# A nanobody against a DUF6455 domain from Rhodobacterales

The starting design was a 118-residue nanobody that rested all three CDRs on a largely helical face of its target, a DUF6455 domain-containing protein from Rhodobacterales. All the structures and binding outcomes described here were computed, and none came from an assay.

Target: MPIDFSVRPLGDPMHHFWLAQSMAKATGVDLVGAMQGGRIAQQDWADMITHCRGCAWAEGCAHWLDAQESGMADVPSDCVNAAVFTGLKT

Starting nanobody: QVQLVESGGGLVQAGGSLRLSCAASRSAIGLYTMGWYRQAPGKQRELVADISSDGRTNYADSVKGRFTIARDNAKNTAYLQMNSLKPEDTAVYYCNAEYIYKSEPDLWGQGTQVTVSS

This is the structural model for those sequences.
């Protein structure tokens, strides 16, 4: 029987929802405005969270977020959704 | 179902300009890399330009300095401004959208003809 050691279990959905929302807050991304303005759809947000659940940097993400005090941080390059968050800041 | 609709193609004199538009129906493009490809008769389809969700651009060498890709996520539209057109730019131009997570097949428009006469 083959065992695929490359497969990682997905992270907890509520934890990763919090991480993704906290990343938006810490980096100044207005998620509500983006959705209301039609720049992303609800399904896109769901896909971002699902992708975040597969992130190998989740523990580092949580520690990085704990260090943030304002919504002025640049999006960290280690975030699996960094390109999406960076695009939404503009 | 998302469809990509190209517009702005046509006949133009060498040295002229055209602006192609690619509108996405019924869906936001915020999580897509948008691109323009072209195919001339007897040639393979080639990338002309693309623009990532965060605005990073990439251009084929043959069009650098003459073409500019842009996106307006609020209008769910990507643009290709084509300046200093040459007869060798004559081709069918296709809009392409690639979902950033690559979990979906690419979306393709039907193509718009650009013809540059001397």
């Amino acid at each position: 029987m083959p065992i695929d050691f490359s497969v990682r279990p997905l992270g907890d959905p509520m934890h990763h929802f919090w991480l993704a929302q906290s990343m938006a807050k810490a980096t100044g991304v207005d998620l509500v405005g983006a959705m209301q303005g039609g720049r992303i759809a609800q399904q896109d947000w769901a896909d971002m969270i699902t992708h975040c659940r597969g992130c190998a940097w989740a523990e580092g993400c949580a520690h990085w977020l704990d260090a943030q005090e304002s919504g002025m941080a640049d999006v960290p390059s280690d975030c699996v959704n960094a390109a999406v968050f960076t695009g939404l800041k503009t | 179902q998302v469809q990509l609709v190209e517009s702005g193609g046509g006949l133009v004199q060498a040295g002229g300009s055209l602006r192609l538009s690619c509108a996405a129906s019924r869906s936001a493009i915020g999580l897509y890399t948008m691109g323009w490809y072209r195919q001339a008769p007897g040639k393979q389809r080639e990338l002309v330009a693309d623009i990532s969700s965060d605005g990073r651009t990439n251009y084929a060498d043959s069009v650098k300095g003459r073409f500019t890709i842009a996106r307006d996520n609020a209008k769910n539209t990507a643009y290709l401004q084509m300046n200093s057109l040459k007869p060798e730019d004559t081709a069918v131009y296709y809009c392409n959208a690639e979902y950033i997570y690559k979990s979906e097949p690419d979306l393709w428009g039907q193509g718009t003809q650009v013809t540059v006469s001397s």

Numbering runs sequentially along each chain and follows no antibody scheme. In CDR1, A28 lay against target R39 and I40, G30 made a backbone-to-backbone hydrogen bond with R39, and L31 leaned on D44, M48 and V84. Framework N73 also touched the target's R39, while D54 of CDR2 sat over target A83 and T86. In CDR3, Y99 hydrogen-bonded to target D44 and D47, I100 covered V84, and Y101 lay across D47, M48 and H51 with a hydrogen bond to N81.

Each step made one or two replacements in the best design so far and was compared with it.

## The three CDRs and their partners

The D54E variant of the binder was predicted to keep its affinity. Glutamate rested on target A83 and T86 just as aspartate had, so the extra methylene found no new partner. Elsewhere, the binder's L31 lost touch with target M48. The starting design stayed in place.

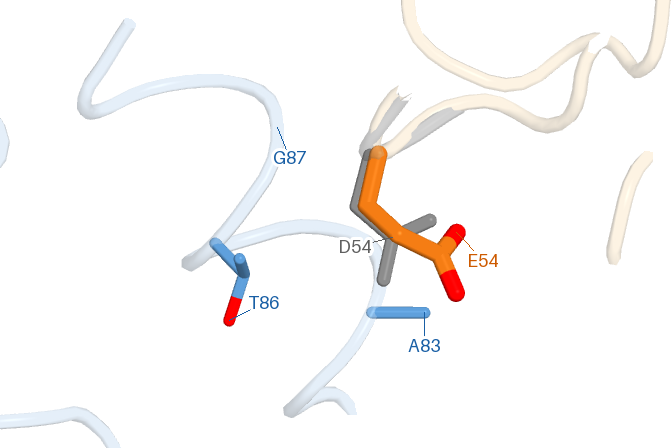
D54E beside target A83, T86 and G87, with the old side chain in gray, the new one in orange and the target's residues in blue. Only one of the repeated predictions is pictured each time, with dashes for its possible hydrogen bonds; some don't hold up in repeat predictions, and the text doesn't count them.

Introduced into CDR1, A28P also left the computed affinity about where it was. The proline ring kept alanine's contacts with target R39 and I40 and reached A41 as well, while binder L31 again came away from M48. The target loop evidently had room for a compact ring, but the replacement was not kept.

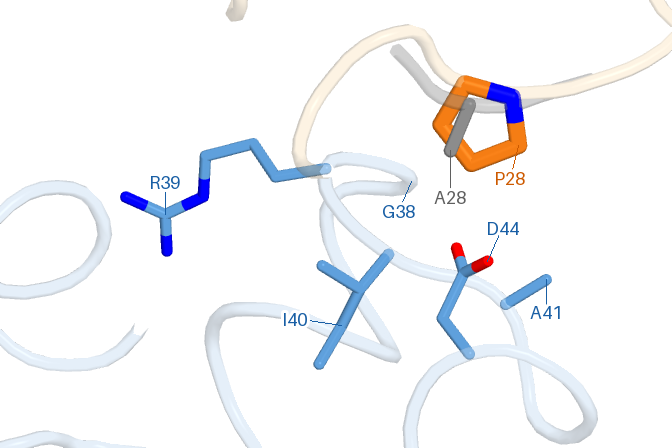
A28P against target G38, R39, I40, A41 and D44.

Together, R56G and Y99F seemed to hurt predicted binding badly, and the complex could no longer be modelled with confidence. R56 in CDR2 had made no steady contact, whereas Y99 had hydrogen-bonded to target D44 and D47. Phenylalanine lacks the hydroxyl for that job, which makes it the natural suspect, although a glycine could also have loosened CDR2.

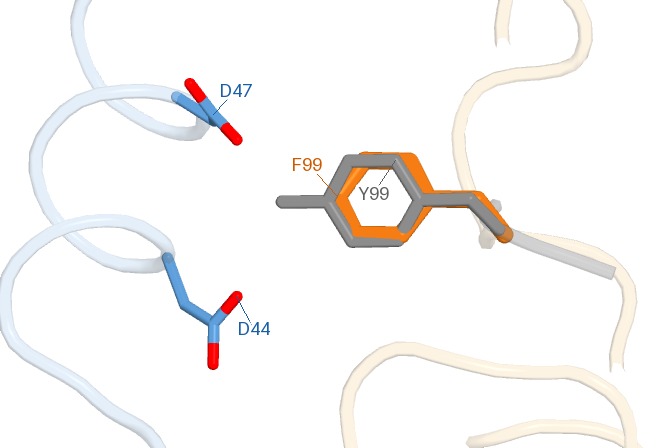
Y99F near target D44 and D47, with the variant laid onto the earlier design's pose.

With S53Q in CDR2, the binder would plausibly bind about as well as before, according to the prediction. Serine had only brushed target A83, V84 and G87, and the longer glutamine made a hydrogen bond to the backbone of A83. Ordering a flexible side chain may have cost as much as the bond was worth, so serine stayed.

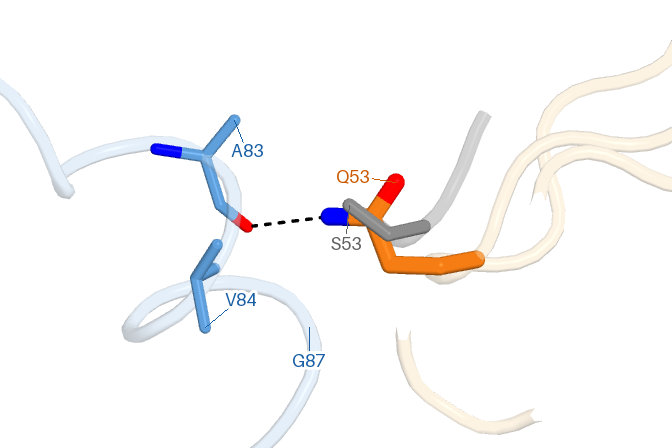
S53Q next to target A83, V84 and G87.

The I100V variant was likewise expected to hold its affinity. Isoleucine had packed against target V84, and valine, one carbon shorter, only grazed it. Close packing at this spot was apparently dispensable, but nothing was gained and I100 remained.

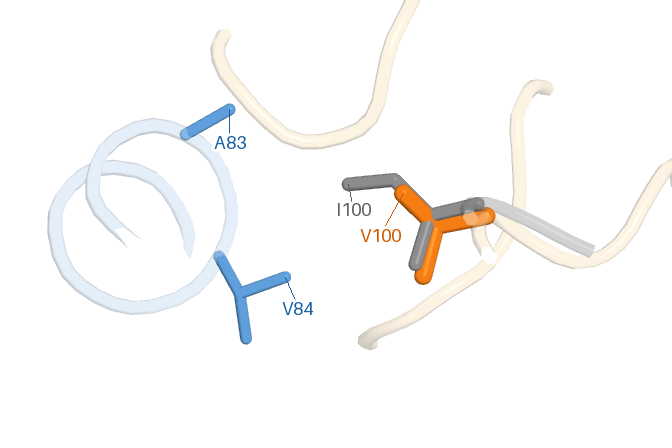
I100V facing target A83 and V84.

## The R39 loop, the H51 helix and the edge of CDR2

Introduced as a pair, I29T and Y101P sharply compromised the predicted affinity and left no dependable pose. I29 had made only glancing contact with target R39, while Y101 had spanned D47, M48 and H51 and bonded to N81. Proline would remove both ring and hydroxyl and constrain the CDR3 backbone. That could be explanation enough, but a polar residue at 29 may have contributed.

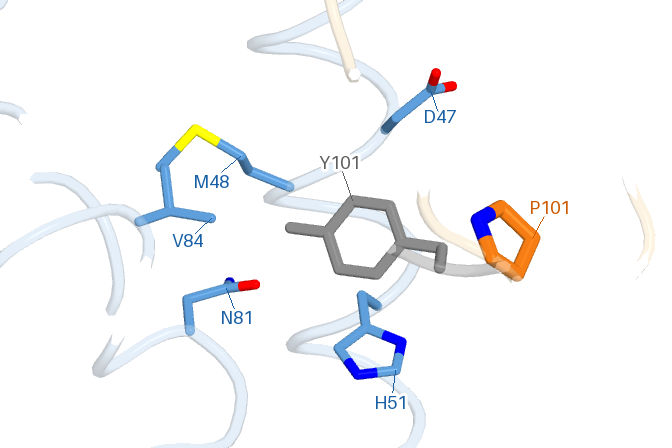
Y101P opposite target D47, M48, H51, N81 and V84, with the variant laid onto the earlier design's pose.

A28E on its own appeared very harmful to predicted binding. Alanine had fitted against target R39 and I40, and with glutamate the binder found no convincing placement. The nearby arginine might have looked like an invitation to add an acid. Since alanine and proline both fitted, though, the site probably prefers something compact and nonpolar. The starting design was still the best so far.

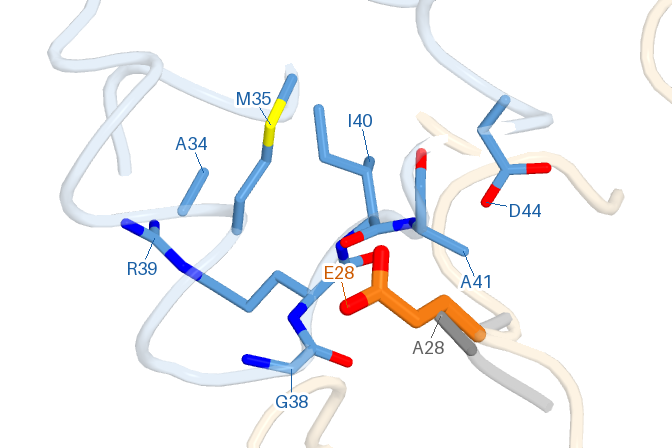
A28E by target G38, R39, I40, A41 and D44, with the variant laid onto the earlier design's pose.

With R56P in place, the modelled binder held the target about as well as before. Neither arginine nor proline made a lasting contact, and the replacement was not retained. The arginine side chain was thus dispensable, which adds to the suspicion on Y99F in the earlier pair, though glycine itself was never tested alone.

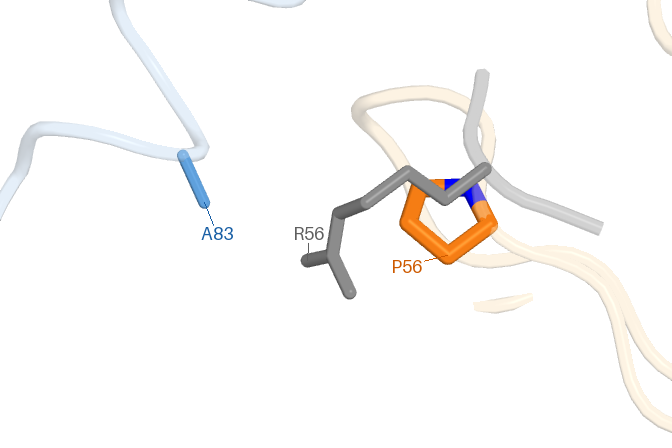
R56P with target A83.

The Y101W variant lost a great deal of predicted affinity, and its pose was uncertain. Tryptophan is aromatic too, but it is wider than tyrosine and carries its hydrogen-bond donor in a different place. It probably could not lie across target D47, M48 and H51 and still reach N81. Tyrosine stayed.

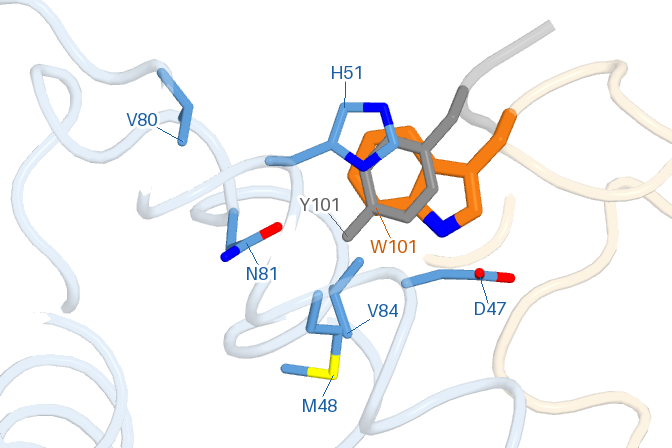
Y101W among target D47, M48, H51, V80, N81 and V84.

## The A83 helix and the CDR1 flank

Introduced into CDR2, S53T improved the predicted affinity and gave a new best design so far. Threonine touched target A83, V84 and G87 as lightly as serine had, so the contacts do not explain the gain. Its branched side chain may have steadied the loop while keeping a hydroxyl near the helix.

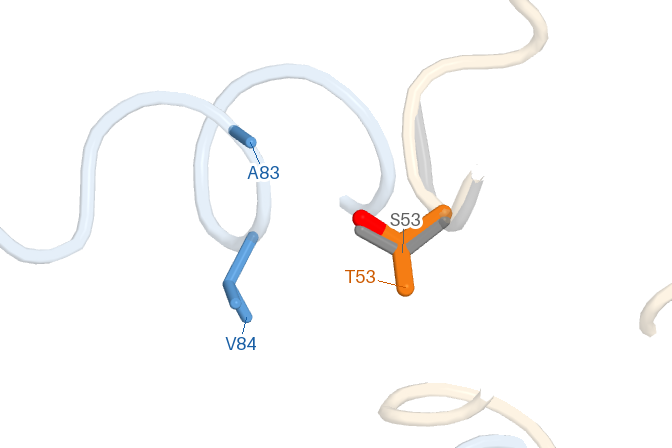
S53T beside target A83 and V84.

Added to that design, D54Y and Y99F seemed to damage predicted binding severely, and no reliable complex emerged. The first put a large ring where aspartate had rested on target A83 and T86. The second once more removed the hydroxyl facing D44 and D47. Y99F was common to two heavy losses, which is suggestive, but it was never made alone.

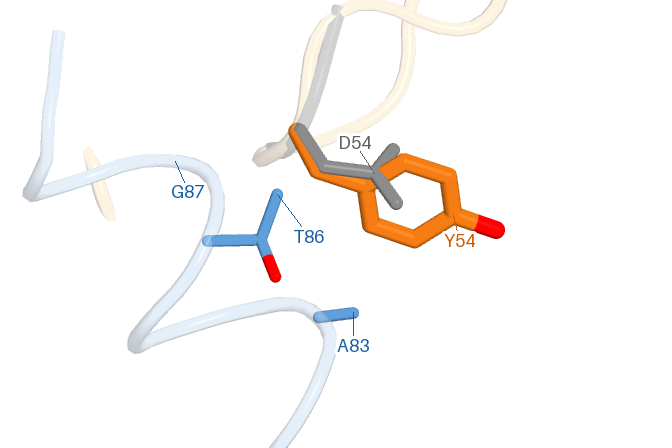
D54Y over target A83, T86 and G87, with the variant laid onto the earlier design's pose.

With A28Q, the binder was expected to bind far worse. The alanine contact with target R39 and I40 gave way to a complex that could not be placed with any assurance. Glutamine is roughly glutamate without the charge, so charge alone was unlikely to explain the A28E result. A long polar side chain seemed to be the shared problem.

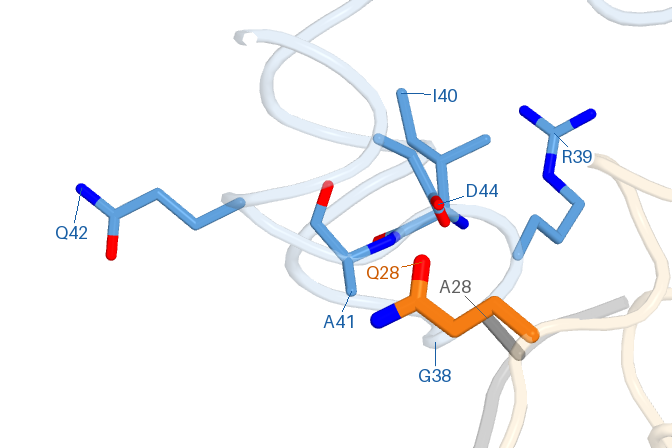
A28Q near target G38, R39, I40, A41 and D44, with the variant laid onto the earlier design's pose.

The I29L variant gained predicted affinity and was carried forward along with T53. Leucine, like isoleucine, scarcely touched target R39, so no new contact at this position accounted for the gain. Moving the branch point may have helped CDR1 settle against the nanobody's own core. In this model, binder T53 also hydrogen-bonded to the backbone of target A83.

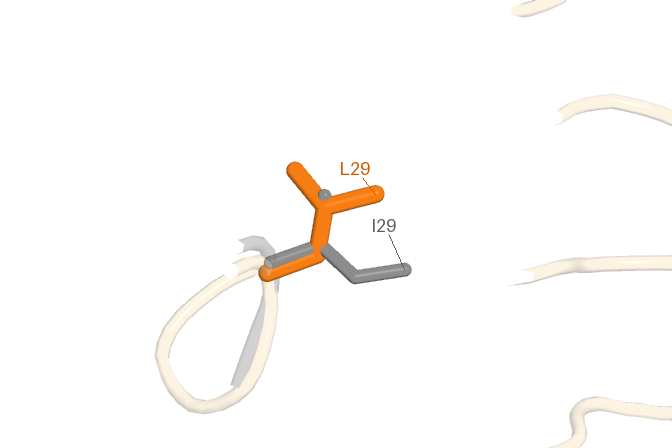
I29L, with no target residue close enough to be drawn.

Introduced into this design, T53W greatly weakened the computed affinity. Tryptophan gave up the bond to the target's A83 backbone and packed on V84, G87 and L88 instead. Across the interface, binder L31 picked up target I40, but A28 lost R39 and I40, and G30 lost its backbone bond to R39. Glutamine had been tolerated at 53, so length was probably less of a problem than the rigid bulk of the indole, which appeared to lever CDR1 off its loop. Threonine was kept.

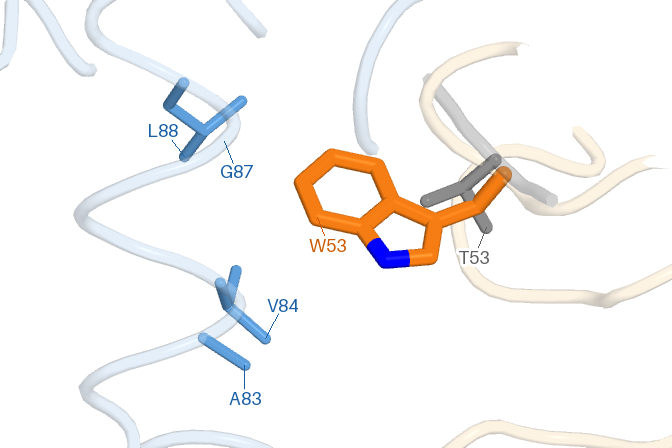
T53W against target A83, V84, G87 and L88, with the old binder laid onto the new pose.

## CDR3 and the D44–H51 helix

T53L combined with Y101N looked very damaging to predicted binding and yielded no trustworthy pose. Leucine has no hydroxyl to offer the backbone of target A83. Asparagine can hydrogen-bond, but it is much too short to stand in for a tyrosine covering D47, M48 and H51. Either loss could have mattered, and this step could not separate them.

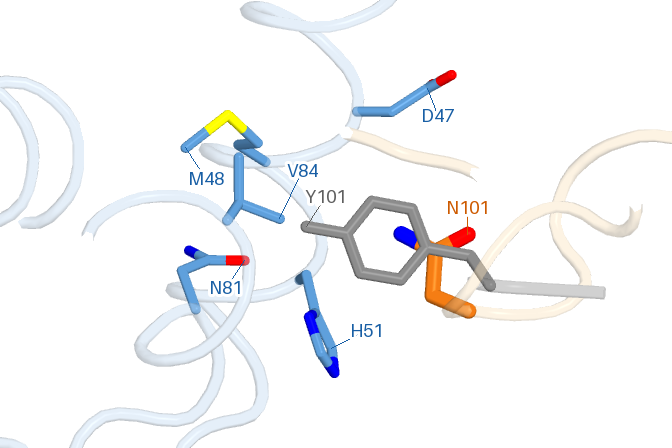
Y101N opposite target D47, M48, H51, N81 and V84.

With I100V and Y101F together, the prediction was again for far weaker binding, without a settled pose. I100 had covered target V84, and Y101 had both packed on the H51 helix and bonded to N81. Valine had been harmless in the starting design, so suspicion falls on the phenylalanine, which keeps the ring but cannot make that bond. A joint effect remains possible, and neither replacement was kept.

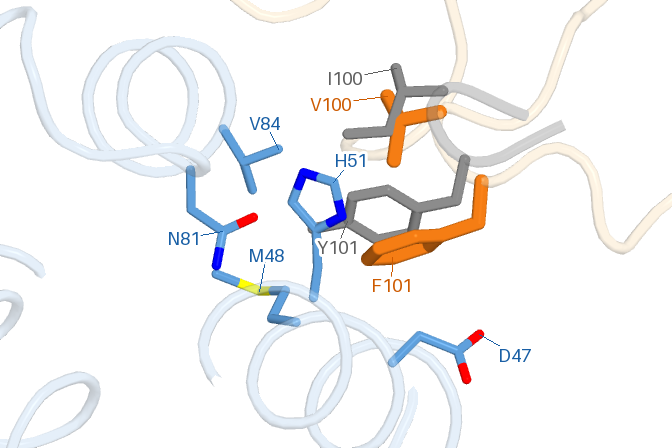
Y101F and I100V near target D47, M48, H51, N81 and V84, with the variant laid onto the earlier design's pose.

The variant carrying T53S and E104R gained predicted affinity and became the best design so far. Back at serine, position 53 lost its bond to the target's A83 backbone and only skimmed A83, V84 and G87. In CDR3, E104 had made no steady contact, whereas R104 formed salt bridges with target D44 and D47. Exchanging a negative charge for a positive one beside these acids is the likelier source of the gain, particularly as threonine had earlier outperformed serine. However, E104R was not tested by itself.

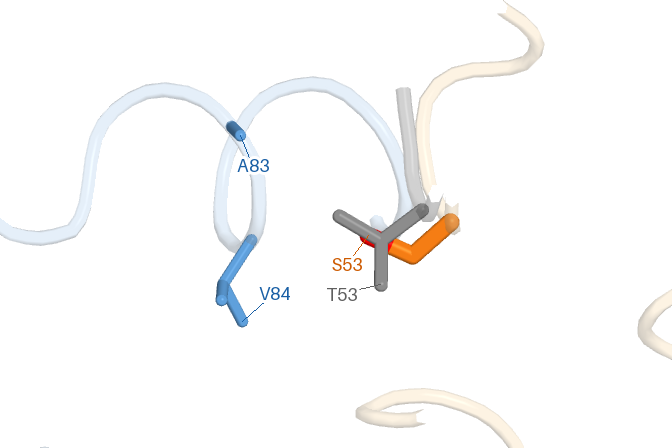
T53S beside target A83 and V84.

Introduced into that design, Y101S cut the predicted affinity steeply. Serine kept just a faint contact with target D47, abandoning M48, H51 and N81, and the pose shifted. Binder A28 lost its packing on R39 and I40 and took over the backbone bond to R39 from G30, while framework N73 moved onto target A83. A hydroxyl without the ring was evidently not enough to hold the nanobody in register, so Y101 was retained.

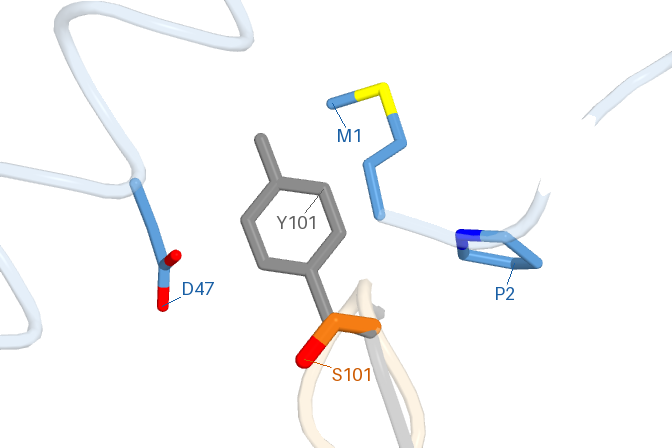
Y101S with target M1, P2 and D47, with the old binder laid onto the new pose.

## The resulting complex

The best design overall differed from the start by I29L and E104R, position 53 having returned to serine. It was predicted to bind far better than the starting design, with moderate confidence in the modelled interface. It kept the original CDR contacts and added the R104 salt bridges. In the framework, N76 hydrogen-bonded to the backbone of target G38, and N73 no longer packed on R39.

Final nanobody: QVQLVESGGGLVQAGGSLRLSCAASRSALGLYTMGWYRQAPGKQRELVADISSDGRTNYADSVKGRFTIARDNAKNTAYLQMNSLKPEDTAVYYCNAEYIYKSRPDLWGQGTQVTVSS

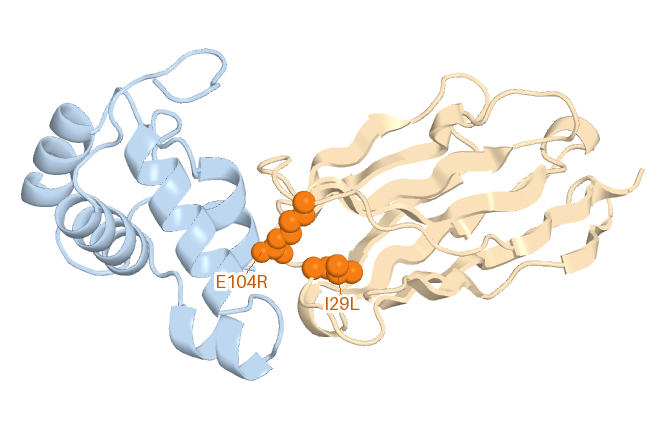
The whole final complex, with the target in pale blue, the binder in pale orange and the side chains that differ from the start as orange spheres.

## What this target wants from a binder

The predictions favor a tyrosine at binder position 101, with its ring across target D47, M48 and H51 and a hydrogen bond to N81. Every variant that replaced it fared far worse, including tryptophan and serine on their own. At the acidic pair D44 and D47, they favor hydrogen-bond donors and positive charge, supplied here by Y99 and R104, although both positions were changed only alongside others.

Against the target's R39 loop, the models favor a compact residue at binder position 28, alanine or proline, and an intact backbone bond from G30. Glutamate and glutamine at 28 are to be avoided. Leucine was preferred to isoleucine at 29, for reasons the contacts did not reveal.

The patch around target A83 and V84 was more forgiving in the predictions. Binder position 53 accepted serine, threonine or glutamine, with threonine ahead in the direct comparison with serine, while tryptophan there came at the expense of the CDR1 contacts. Either acid served at 54, isoleucine or valine served at 100, and position 56 needed no target contact at all.